# Antibody substitutions at a mixed polar and hydrophobic strand surface

The site on this transporter-associated domain-containing protein from Verrucomicrobiota poses a problem of mixed chemistry. Its strands expose hydrophobic side chains among acidic and basic ones, so an antibody Fv must cover nonpolar surface while accommodating the charges nearby. All structures and outcomes here are model predictions, untested by experiment.

Target: MDNIMAELVGDIHDEFDEEEETDFLRINQEEFVVEGGLSLNELSDHEPAIDLESGEVSTIGGYIVQQLGHLPDPGEKIEVEGFEAIVTSTDGRRIEQLRFVKLPEEVQEDHEVEAS

Starting Fv: VH: EVQLQQSGPELVQPGASVKISCKTSGYDAEVHDKHWVKQSHGKSLEWIGGIKDKEGEASYKQSFKDKATLTVDKSSSTAYMELNSLTSEDSAVYYCATLFFGYWGQGTLVTVSA VL: DILLTQSPAILSVSPGERVSFSCRASQSIKNDIHWFQQRINGSPRLLIEYRTHIASGIPSRFSGSGSGTDFTLTINSVESEDIADYYCQQLSPGLVTFGSGTKLEIK

This is the structural model for those sequences.
């Protein structure tokens, strides 16, 4: 069990926590960028197709490290609930930023097709 | 769907300054970092600097630190680059880009006479 | 600063051929190599990011490979719309570097 996740403080609250500086940035219907410190609950609020739980981690960055088993380099990727999560930035101790890209759906497999 | 629209071409005198705009639209791309790139005619692409829309903090390639000033206006989703003390070597097309260079503006031609 | 050197400066091929573009870095790089296409009078277009990941909307005939200091962009079967200049890029915090470029011509 790697304890990097325990050292990643999931939530940073500052006195400037306004809605304008979000840890979730939607690029288009299929892509979005998240800060590694975004909580799993906040991620599911923004993208309901992703509903992740972990007893040991509270952030998406921590979750990805847990799934990979190591701190990734930028460019490493993993499939998460129908998305490809791509690590775009780290600070040498934690994932700073990820990009999620919706994977192509199987024909009629489920109705999560981005007919938005 | 994400789009970056740059201001039009500029014809300027040596020694003058020019300010190029880059307006972003489409989802949350408006608040992502913006980068600026120079391309002289027939030459490679050259990174000038980048600016974080949220914090307004800019970083520059060393050779452009005294040439370019990057700013953002969050209320209009517009990034700006000002080039000062223009010479003929500053004649180029200037691009803005965002989202890890995944989206680019159409380019702004700057021509410095003489 | 990291220098990216692309060779050759010009590639001339026939439609349907496989072509490879070379990018050599002055220092060893892991995944922070990216590739762009620029058609005449157009803006650069991201093709490959992080060495091997094909960007959204890019045809599967494009691929990236390489390691260390030597990186390659490959077009498996060249089409006429691939006439363009191709650039590699190194992207690191606070420093972005583009390669010298390779022009692709179709006979």
């Amino acid at each position: 069990m790697d304890n990097i996740m325990a050292e990643l403080v999931g939530d940073i609250h500052d006195e400037f926590d306004e809605e304008e500086e979000t840890d979730f940035l939607r690029i288009n219907q299929e892509e979005f960028v998240v800060e590694g410190g975004l909580s799993l609950n906040e991620l599911s609020d923004h993208e309901p197709a992703i509903d992740l739980e972990s007893g040991e981690v509270s952030t998406i960055g921590g979750y990805i490290v847990q799934q990979l088993g190591h701190l990734p380099d930028p460019g490493e990727k993993i499939e998460v609930e129908g998305f490809e999560a791509i690590v775009t930035s780290t600070d040498g101790r934690r994932i700073e930023q990820l990009r999620f890209v919706k994977l192509p759906e199987e024909v009629q497999e489920d109705h999560e097709v981005e007919a938005s | 769907e994400v789009q970056l629209q740059q201001s039009g071409p500029e014809l300027v005198q040596p020694g003058a300054s020019v300010k190029i705009s880059c307006k972003t639209s489409g989802y949350d791309a408006e608040v992502h970092d913006k980068h600026w790139v120079k391309q002289s005619h027939g030459k490679s692409l050259e990174w000038i600097g980048g600016i974080k829309d949220k914090e307004g903090e800019a970083s520059y390639k060393q050779s452009f630190k005294d040439k370019a000033t990057l700013t953002v206006d969050k209320s209009s989703s517009t990034a700006y680059m000002e080039l000062n003390s223009l010479t003929s070597e500053d004649s180029a097309v200037y691009y803005c880009a965002t989202l890890f260079f995944g989206y680019w503006g159409q380019g702004t031609l700057v021509t410095v006479s003489a | 600063d990291i220098l990216l050197t692309q060779s050759p400066a010009i590639l001339s091929v026939s439609p349907g051929e496989r072509v490879s573009f070379s990018c050599r870095a002055s220092q060893s790089i892991k995944n922070d190599i990216h590739w762009f296409q620029q058609r005449i009078n157009g803006s650069p277009r991201l093709l490959i990011e992080y060495r091997t990941h094909i960007a959204s909307g890019i045809p599967s005939r494009f691929s990236g490979s390489g390691s260390g200091t030597d990186f390659t962009l490959t077009i498996n079967s060249v089409e006429s719309e691939d006439i363009a200049d191709y650039y590699c890029q190194q992207l690191s915090p606070g420093l972005v570097t583009f390669g010298s470029g390779t022009k692709l011509e179709i006979k």

Numbering is sequential along each chain. Each round is compared with the baseline, the best design so far.

## 1. Heavy-chain positions 31 and 53

The first round puts phenylalanine in place of heavy-chain Val31, which rests on target Leu25, and arginine in place of heavy-chain Asp53, which has no steady contact. The pair is favored by the calculation and enters the baseline. Phe31 still meets Leu25, and Arg53 reaches target Thr22. A larger nonpolar face and a positive charge beside an acidic helix may both help, but their effects are not separated.

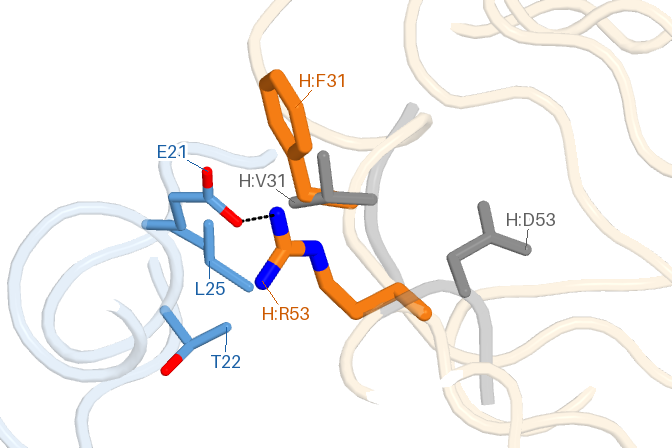
Phenylalanine in place of heavy-chain Val31 and arginine in place of Asp53 near target Glu21, Thr22 and Leu25, with old side chains gray, new ones orange and target residues blue. Each close-up shows one of several predicted models, with close polar atoms joined by dashes; only those that persist from model to model count as bonds in the text.

## 2. Heavy-chain position 30

Arginine goes in place of heavy-chain Glu30, which makes no lasting target contact. The result is a predicted loss. Arg30 finds no partner either, while heavy-chain Asp28 and Phe31 lose target Leu25, and the Asp28 backbone loses its hydrogen bond to target Arg26. The charge reversal may unsettle CDR-H1.

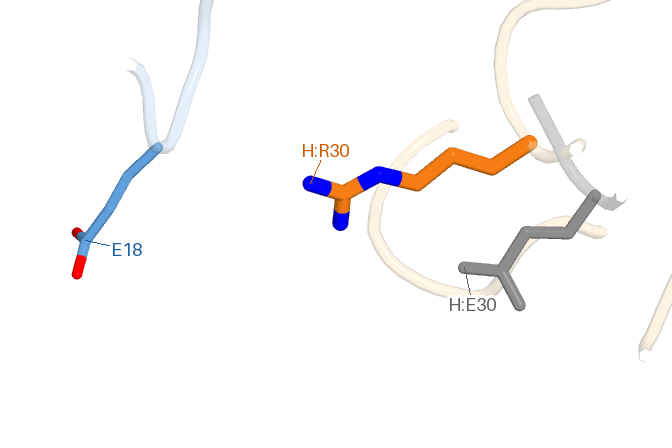
Arginine in place of heavy-chain Glu30, with target Glu18.

## 3. Heavy-chain positions 28 and 100

This round tries tyrosine in place of heavy-chain Asp28 and leucine in place of heavy-chain Phe100. Asp28 touches target Leu25 and Arg26 and hydrogen-bonds to the Arg26 backbone; Phe100 covers target Val33, Thr88, Gln97 and Arg99. The calculation disfavors the combination. The pose shifts, Tyr28 lies against Leu25 and Ile27 without those hydrogen bonds, and Leu100 keeps only Thr88. Either substitution could be responsible.

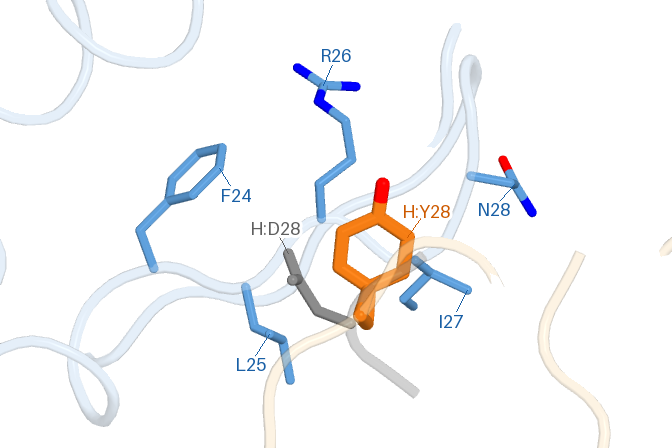
Tyrosine in place of heavy-chain Asp28, with target Phe24 through Asn28.

## 4. Heavy-chain positions 53 and 100

Leucine is placed at two heavy-chain positions: in place of Arg53, which touches target Thr22, and of Phe100, which spans target Val33, Thr88, Gln97 and Arg99. Predicted binding is essentially unchanged, and the baseline stays. Leu53 has no steady contact, Leu100 retains only Thr88, and heavy-chain His32 picks up target Leu25. The lost contacts seem dispensable, which points to Tyr28 as the likelier liability in round 3.

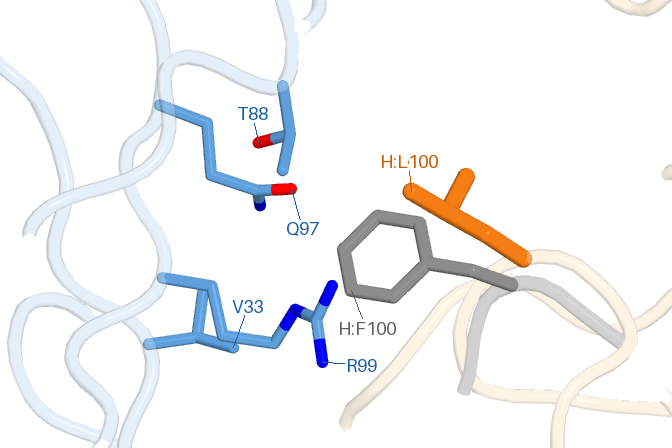
Leucine in place of heavy-chain Phe100, with target Val33, Thr88, Gln97 and Arg99.

## 5. Heavy-chain position 99 and light-chain position 31

The substitutions are lysine in place of heavy-chain Leu99, which lies against target Ile27, and leucine in place of light-chain Asn31, which hydrogen-bonds to the backbone of target Pro74. A large predicted loss follows, and no reliable binding arrangement emerges. Lysine would bring charge to a hydrophobic contact, and a leucine side chain cannot hydrogen-bond; either mismatch might suffice.

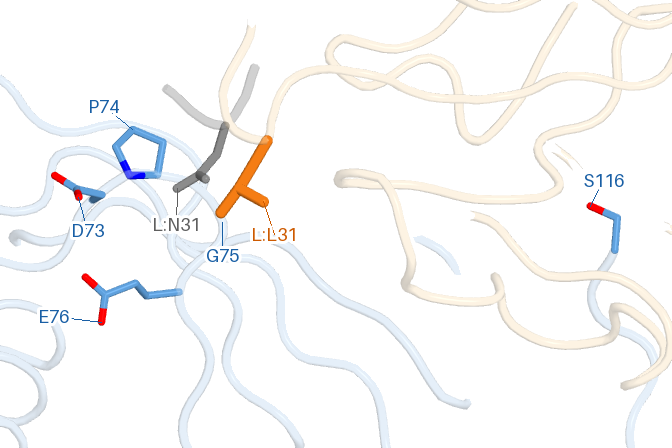
Leucine in place of light-chain Asn31, with target Asp73 through Glu76 and Ser116.

## 6. Light-chain position 53

Here arginine stands in place of light-chain His53, which hydrogen-bonds to target Lys77 and the Gly75 backbone. This is predicted to boost binding and is carried forward. Arg53 forms a salt bridge with target Glu84 and lies along Ile86, while heavy-chain Lys54 gains a salt bridge with target Glu35. The new pairings apparently outweigh the closeness of Arg53 to positively charged target Arg99.

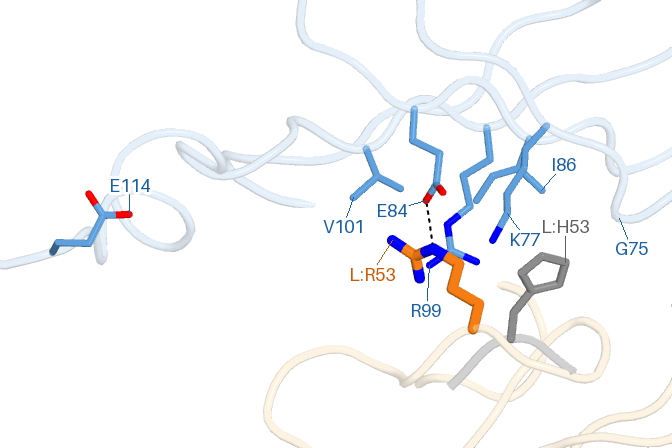
Arginine in place of light-chain His53, with target residues including Gly75, Lys77, Glu84, Ile86 and Arg99.

## 7. Heavy-chain position 28

Phenylalanine alone goes in place of heavy-chain Asp28, the residue touching target Leu25 and hydrogen-bonded to the Arg26 backbone. It is disfavored by the calculation. In a shifted pose, Phe28 touches only Arg26, and heavy-chain Tyr27 loses target Arg26, Ile27 and Asn28. The aspartate's hydrogen bonds probably keep the loop aligned with this strand.

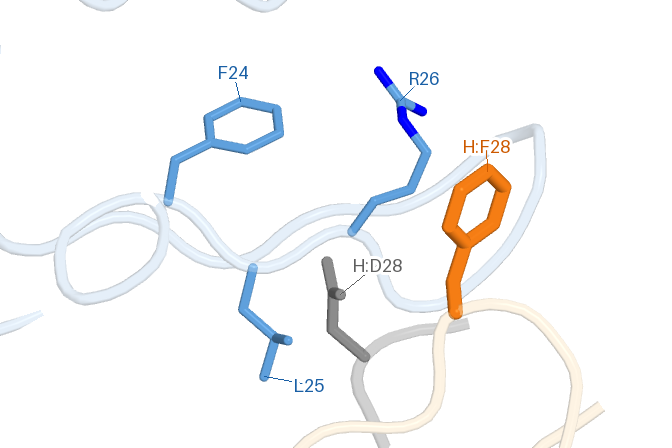
Phenylalanine in place of heavy-chain Asp28, with target Phe24, Leu25 and Arg26.

## 8. Heavy-chain position 53

Lysine is tried in place of heavy-chain Arg53, which now contacts target Thr22 and Leu25 and hydrogen-bonds to the Thr22 backbone. The calculation is indifferent, so arginine remains. Lys53 merely grazes target Glu21. Together with the leucine of round 4, this suggests a tolerant position.

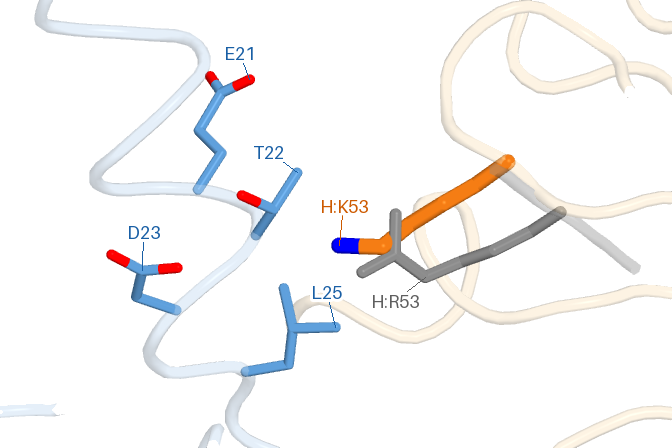
Lysine in place of heavy-chain Arg53, with target Glu21, Thr22, Asp23 and Leu25.

## 9. Heavy-chain position 103

This round has serine in place of heavy-chain Tyr103, which rests on target Ile27. Binding is predicted to diminish sharply. Ser103 has no steady contact, the pose moves, and heavy-chain Asp28 loses its packing and hydrogen bonds with target Arg26. The ring may both cover Ile27 and brace the neighboring CDR-H1 contacts.

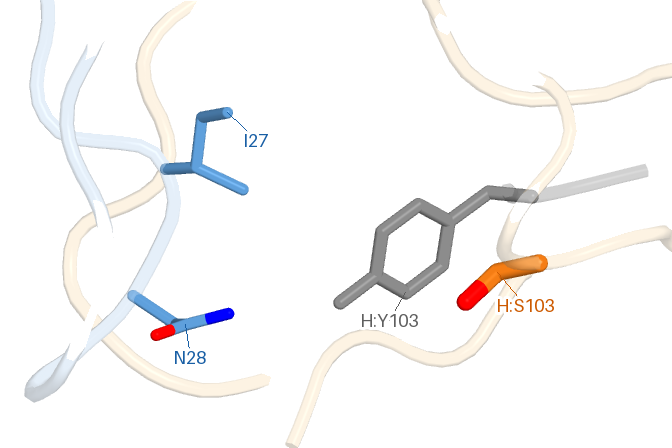
Serine in place of heavy-chain Tyr103, with target Ile27 and Asn28.

## 10. Light-chain position 49

Glutamine goes in place of light-chain Glu49, a framework residue salt-bridged to target Arg99. The calculation strongly disfavors it and finds no dependable pose. Because glutamine keeps nearly the same shape, the negative charge is probably what matters. It may also offset the repulsion between target Arg99 and light-chain Arg53.

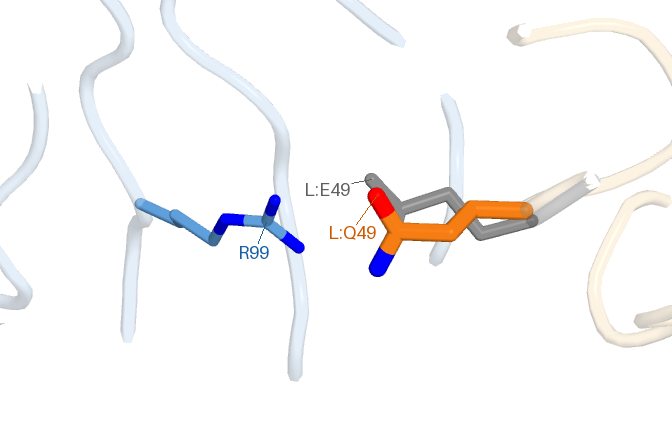
Glutamine in place of light-chain Glu49, laid onto the baseline pose, with target Arg99.

## 11. Heavy-chain position 28

Leucine is tested in place of heavy-chain Asp28, with its contacts to target Leu25 and Arg26. The outcome is a predicted loss. Leu28 meets Leu25 and Ile27 but makes no hydrogen bond to Arg26. Heavy-chain Tyr27 loses target Ile27 and Asn28, and heavy-chain Arg53 loses target Thr22. Even without a bulky ring, hydrophobic contact seems a poor exchange for backbone hydrogen bonding.

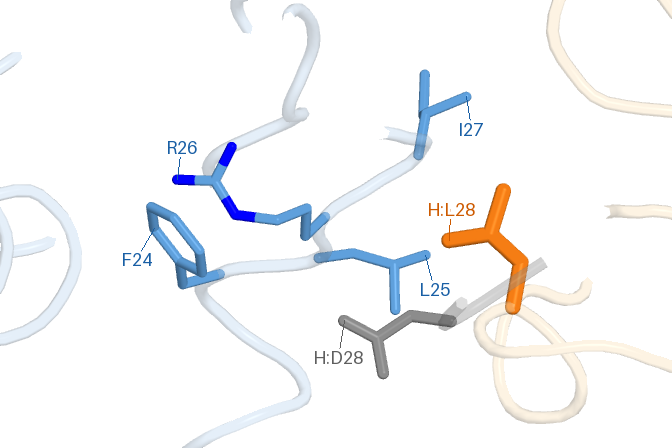
Leucine in place of heavy-chain Asp28, with target Phe24 through Ile27.

## 12. Heavy-chain position 103

With glycine in place of heavy-chain Tyr103, the side chain lying on target Ile27 is removed. This is predicted to diminish binding, though less than serine does. Gly103 makes no stable contact, and heavy-chain Asp28 loses target Leu25 and its hydrogen bonds to Arg26. Both variants fit a bracing role for the ring; the contacts do not explain why serine fares worse.

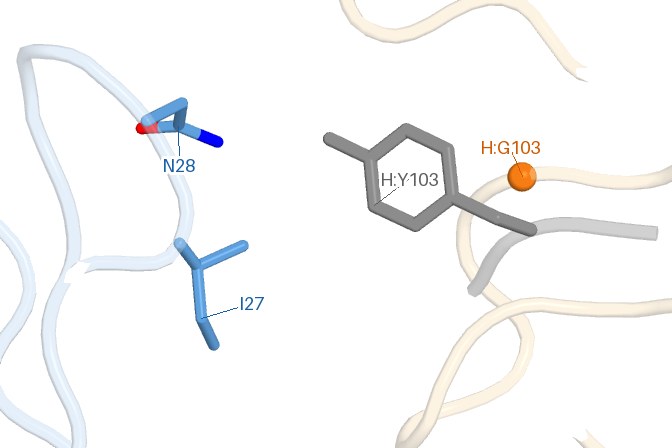
Glycine in place of heavy-chain Tyr103, with target Ile27 and Asn28.

## 13. Heavy-chain positions 27 and 28

This round combines asparagine in place of heavy-chain Tyr27, which covers target Arg26, Ile27 and Asn28, with tyrosine in place of heavy-chain Asp28, the hydrogen-bond partner of Arg26. The pair is disfavored. Asn27 falls out of contact, and Tyr28 takes over the same three target residues without the hydrogen bonds. Relocating the ring apparently cannot replace a ring and an aspartate side by side.

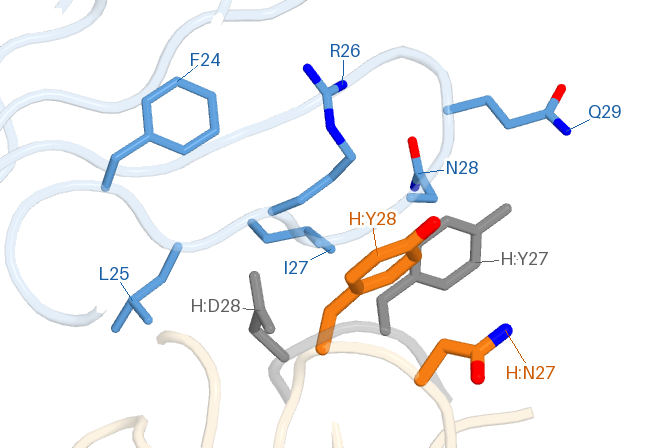
Asparagine in place of heavy-chain Tyr27 and tyrosine in place of Asp28, with target Phe24 through Gln29.

## 14. Heavy-chain position 100

Glutamate goes in place of heavy-chain Phe100, which at this stage touches target Val33, Thr88 and Arg99. A predicted gain results, and the substitution joins the baseline. Glu100 only brushes target Gln97, and heavy-chain Arg53 loses its packing against target Thr22, so the contacts do not explain the gain. Negative charge near target Arg99 might help, although no salt bridge appears. As in round 4, the ring seems unnecessary.

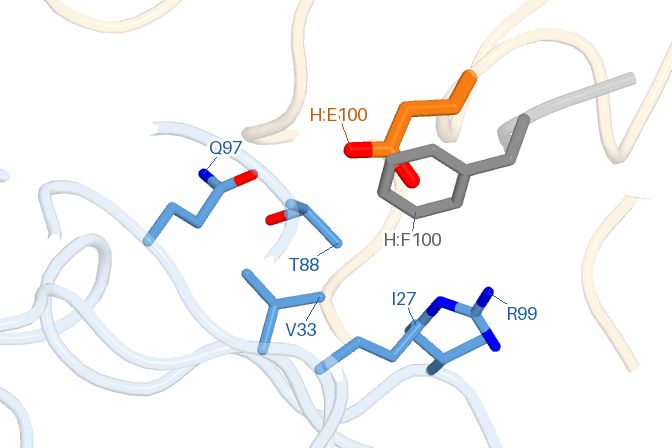
Glutamate in place of heavy-chain Phe100, with target Ile27, Val33, Thr88, Gln97 and Arg99.

## 15. Light-chain positions 32 and 52

Glutamate is introduced in place of both light-chain Asp32 and Thr52, which graze target Pro74 and Ser116, respectively. The calculation shows no clear difference, and the baseline is kept. Glu32 settles against Pro74, Glu52 has no steady partner, and heavy-chain Arg53 gains contact with target Leu25. Neither glutamate finds a salt bridge, which may explain the neutral result.

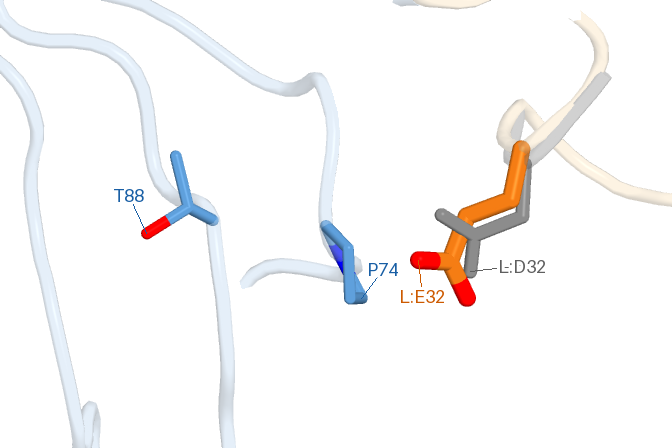
Glutamate in place of light-chain Asp32, with target Pro74 and Thr88.

## The best design and what the target wants

The best design comes from round 14 and carries heavy-chain Phe31, Arg53 and Glu100 with light-chain Arg53. It shows a large predicted gain over the start, and its interface is modelled with confidence.

Final Fv: VH: EVQLQQSGPELVQPGASVKISCKTSGYDAEFHDKHWVKQSHGKSLEWIGGIKRKEGEASYKQSFKDKATLTVDKSSSTAYMELNSLTSEDSAVYYCATLEFGYWGQGTLVTVSA VL: DILLTQSPAILSVSPGERVSFSCRASQSIKNDIHWFQQRINGSPRLLIEYRTRIASGIPSRFSGSGSGTDFTLTINSVESEDIADYYCQQLSPGLVTFGSGTKLEIK

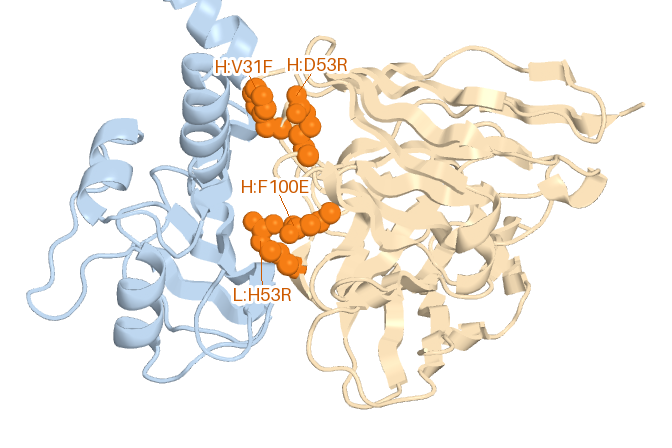
The whole final complex, with the target pale blue, the binder pale orange and side chains that differ from the start as orange spheres.

Along the target strand from Leu25 to Asn28, the predictions favor nonpolar cover combined with backbone hydrogen bonding. Heavy-chain Asp28 bonds to the Arg26 backbone, and every aromatic or aliphatic replacement tried is disfavored. Heavy-chain Tyr27, Phe31 and Leu99 cover Leu25 and Ile27, though none is tested alone. The predictions also favor a large side chain at heavy-chain 103, even though Tyr103 is not among the final model's direct contacts.

On the light chain, they favor matched charges: Glu49 against target Arg99 and Arg53 against target Glu84. Light-chain Tyr50 covers the patch from target Pro74 to Thr88, Asn31 bonds to the Pro74 backbone, and Lys30 pairs with target Asp73, but their individual importance is untested. Heavy-chain 53 appears permissive, and glutamate is preferred to phenylalanine at heavy-chain 100.

The substitutions to avoid, by these predictions, are neutralizing light-chain Glu49, shrinking heavy-chain Tyr103, making heavy-chain Asp28 hydrophobic, reversing the charge of heavy-chain Glu30, and combining heavy-chain Lys99 with light-chain Leu31.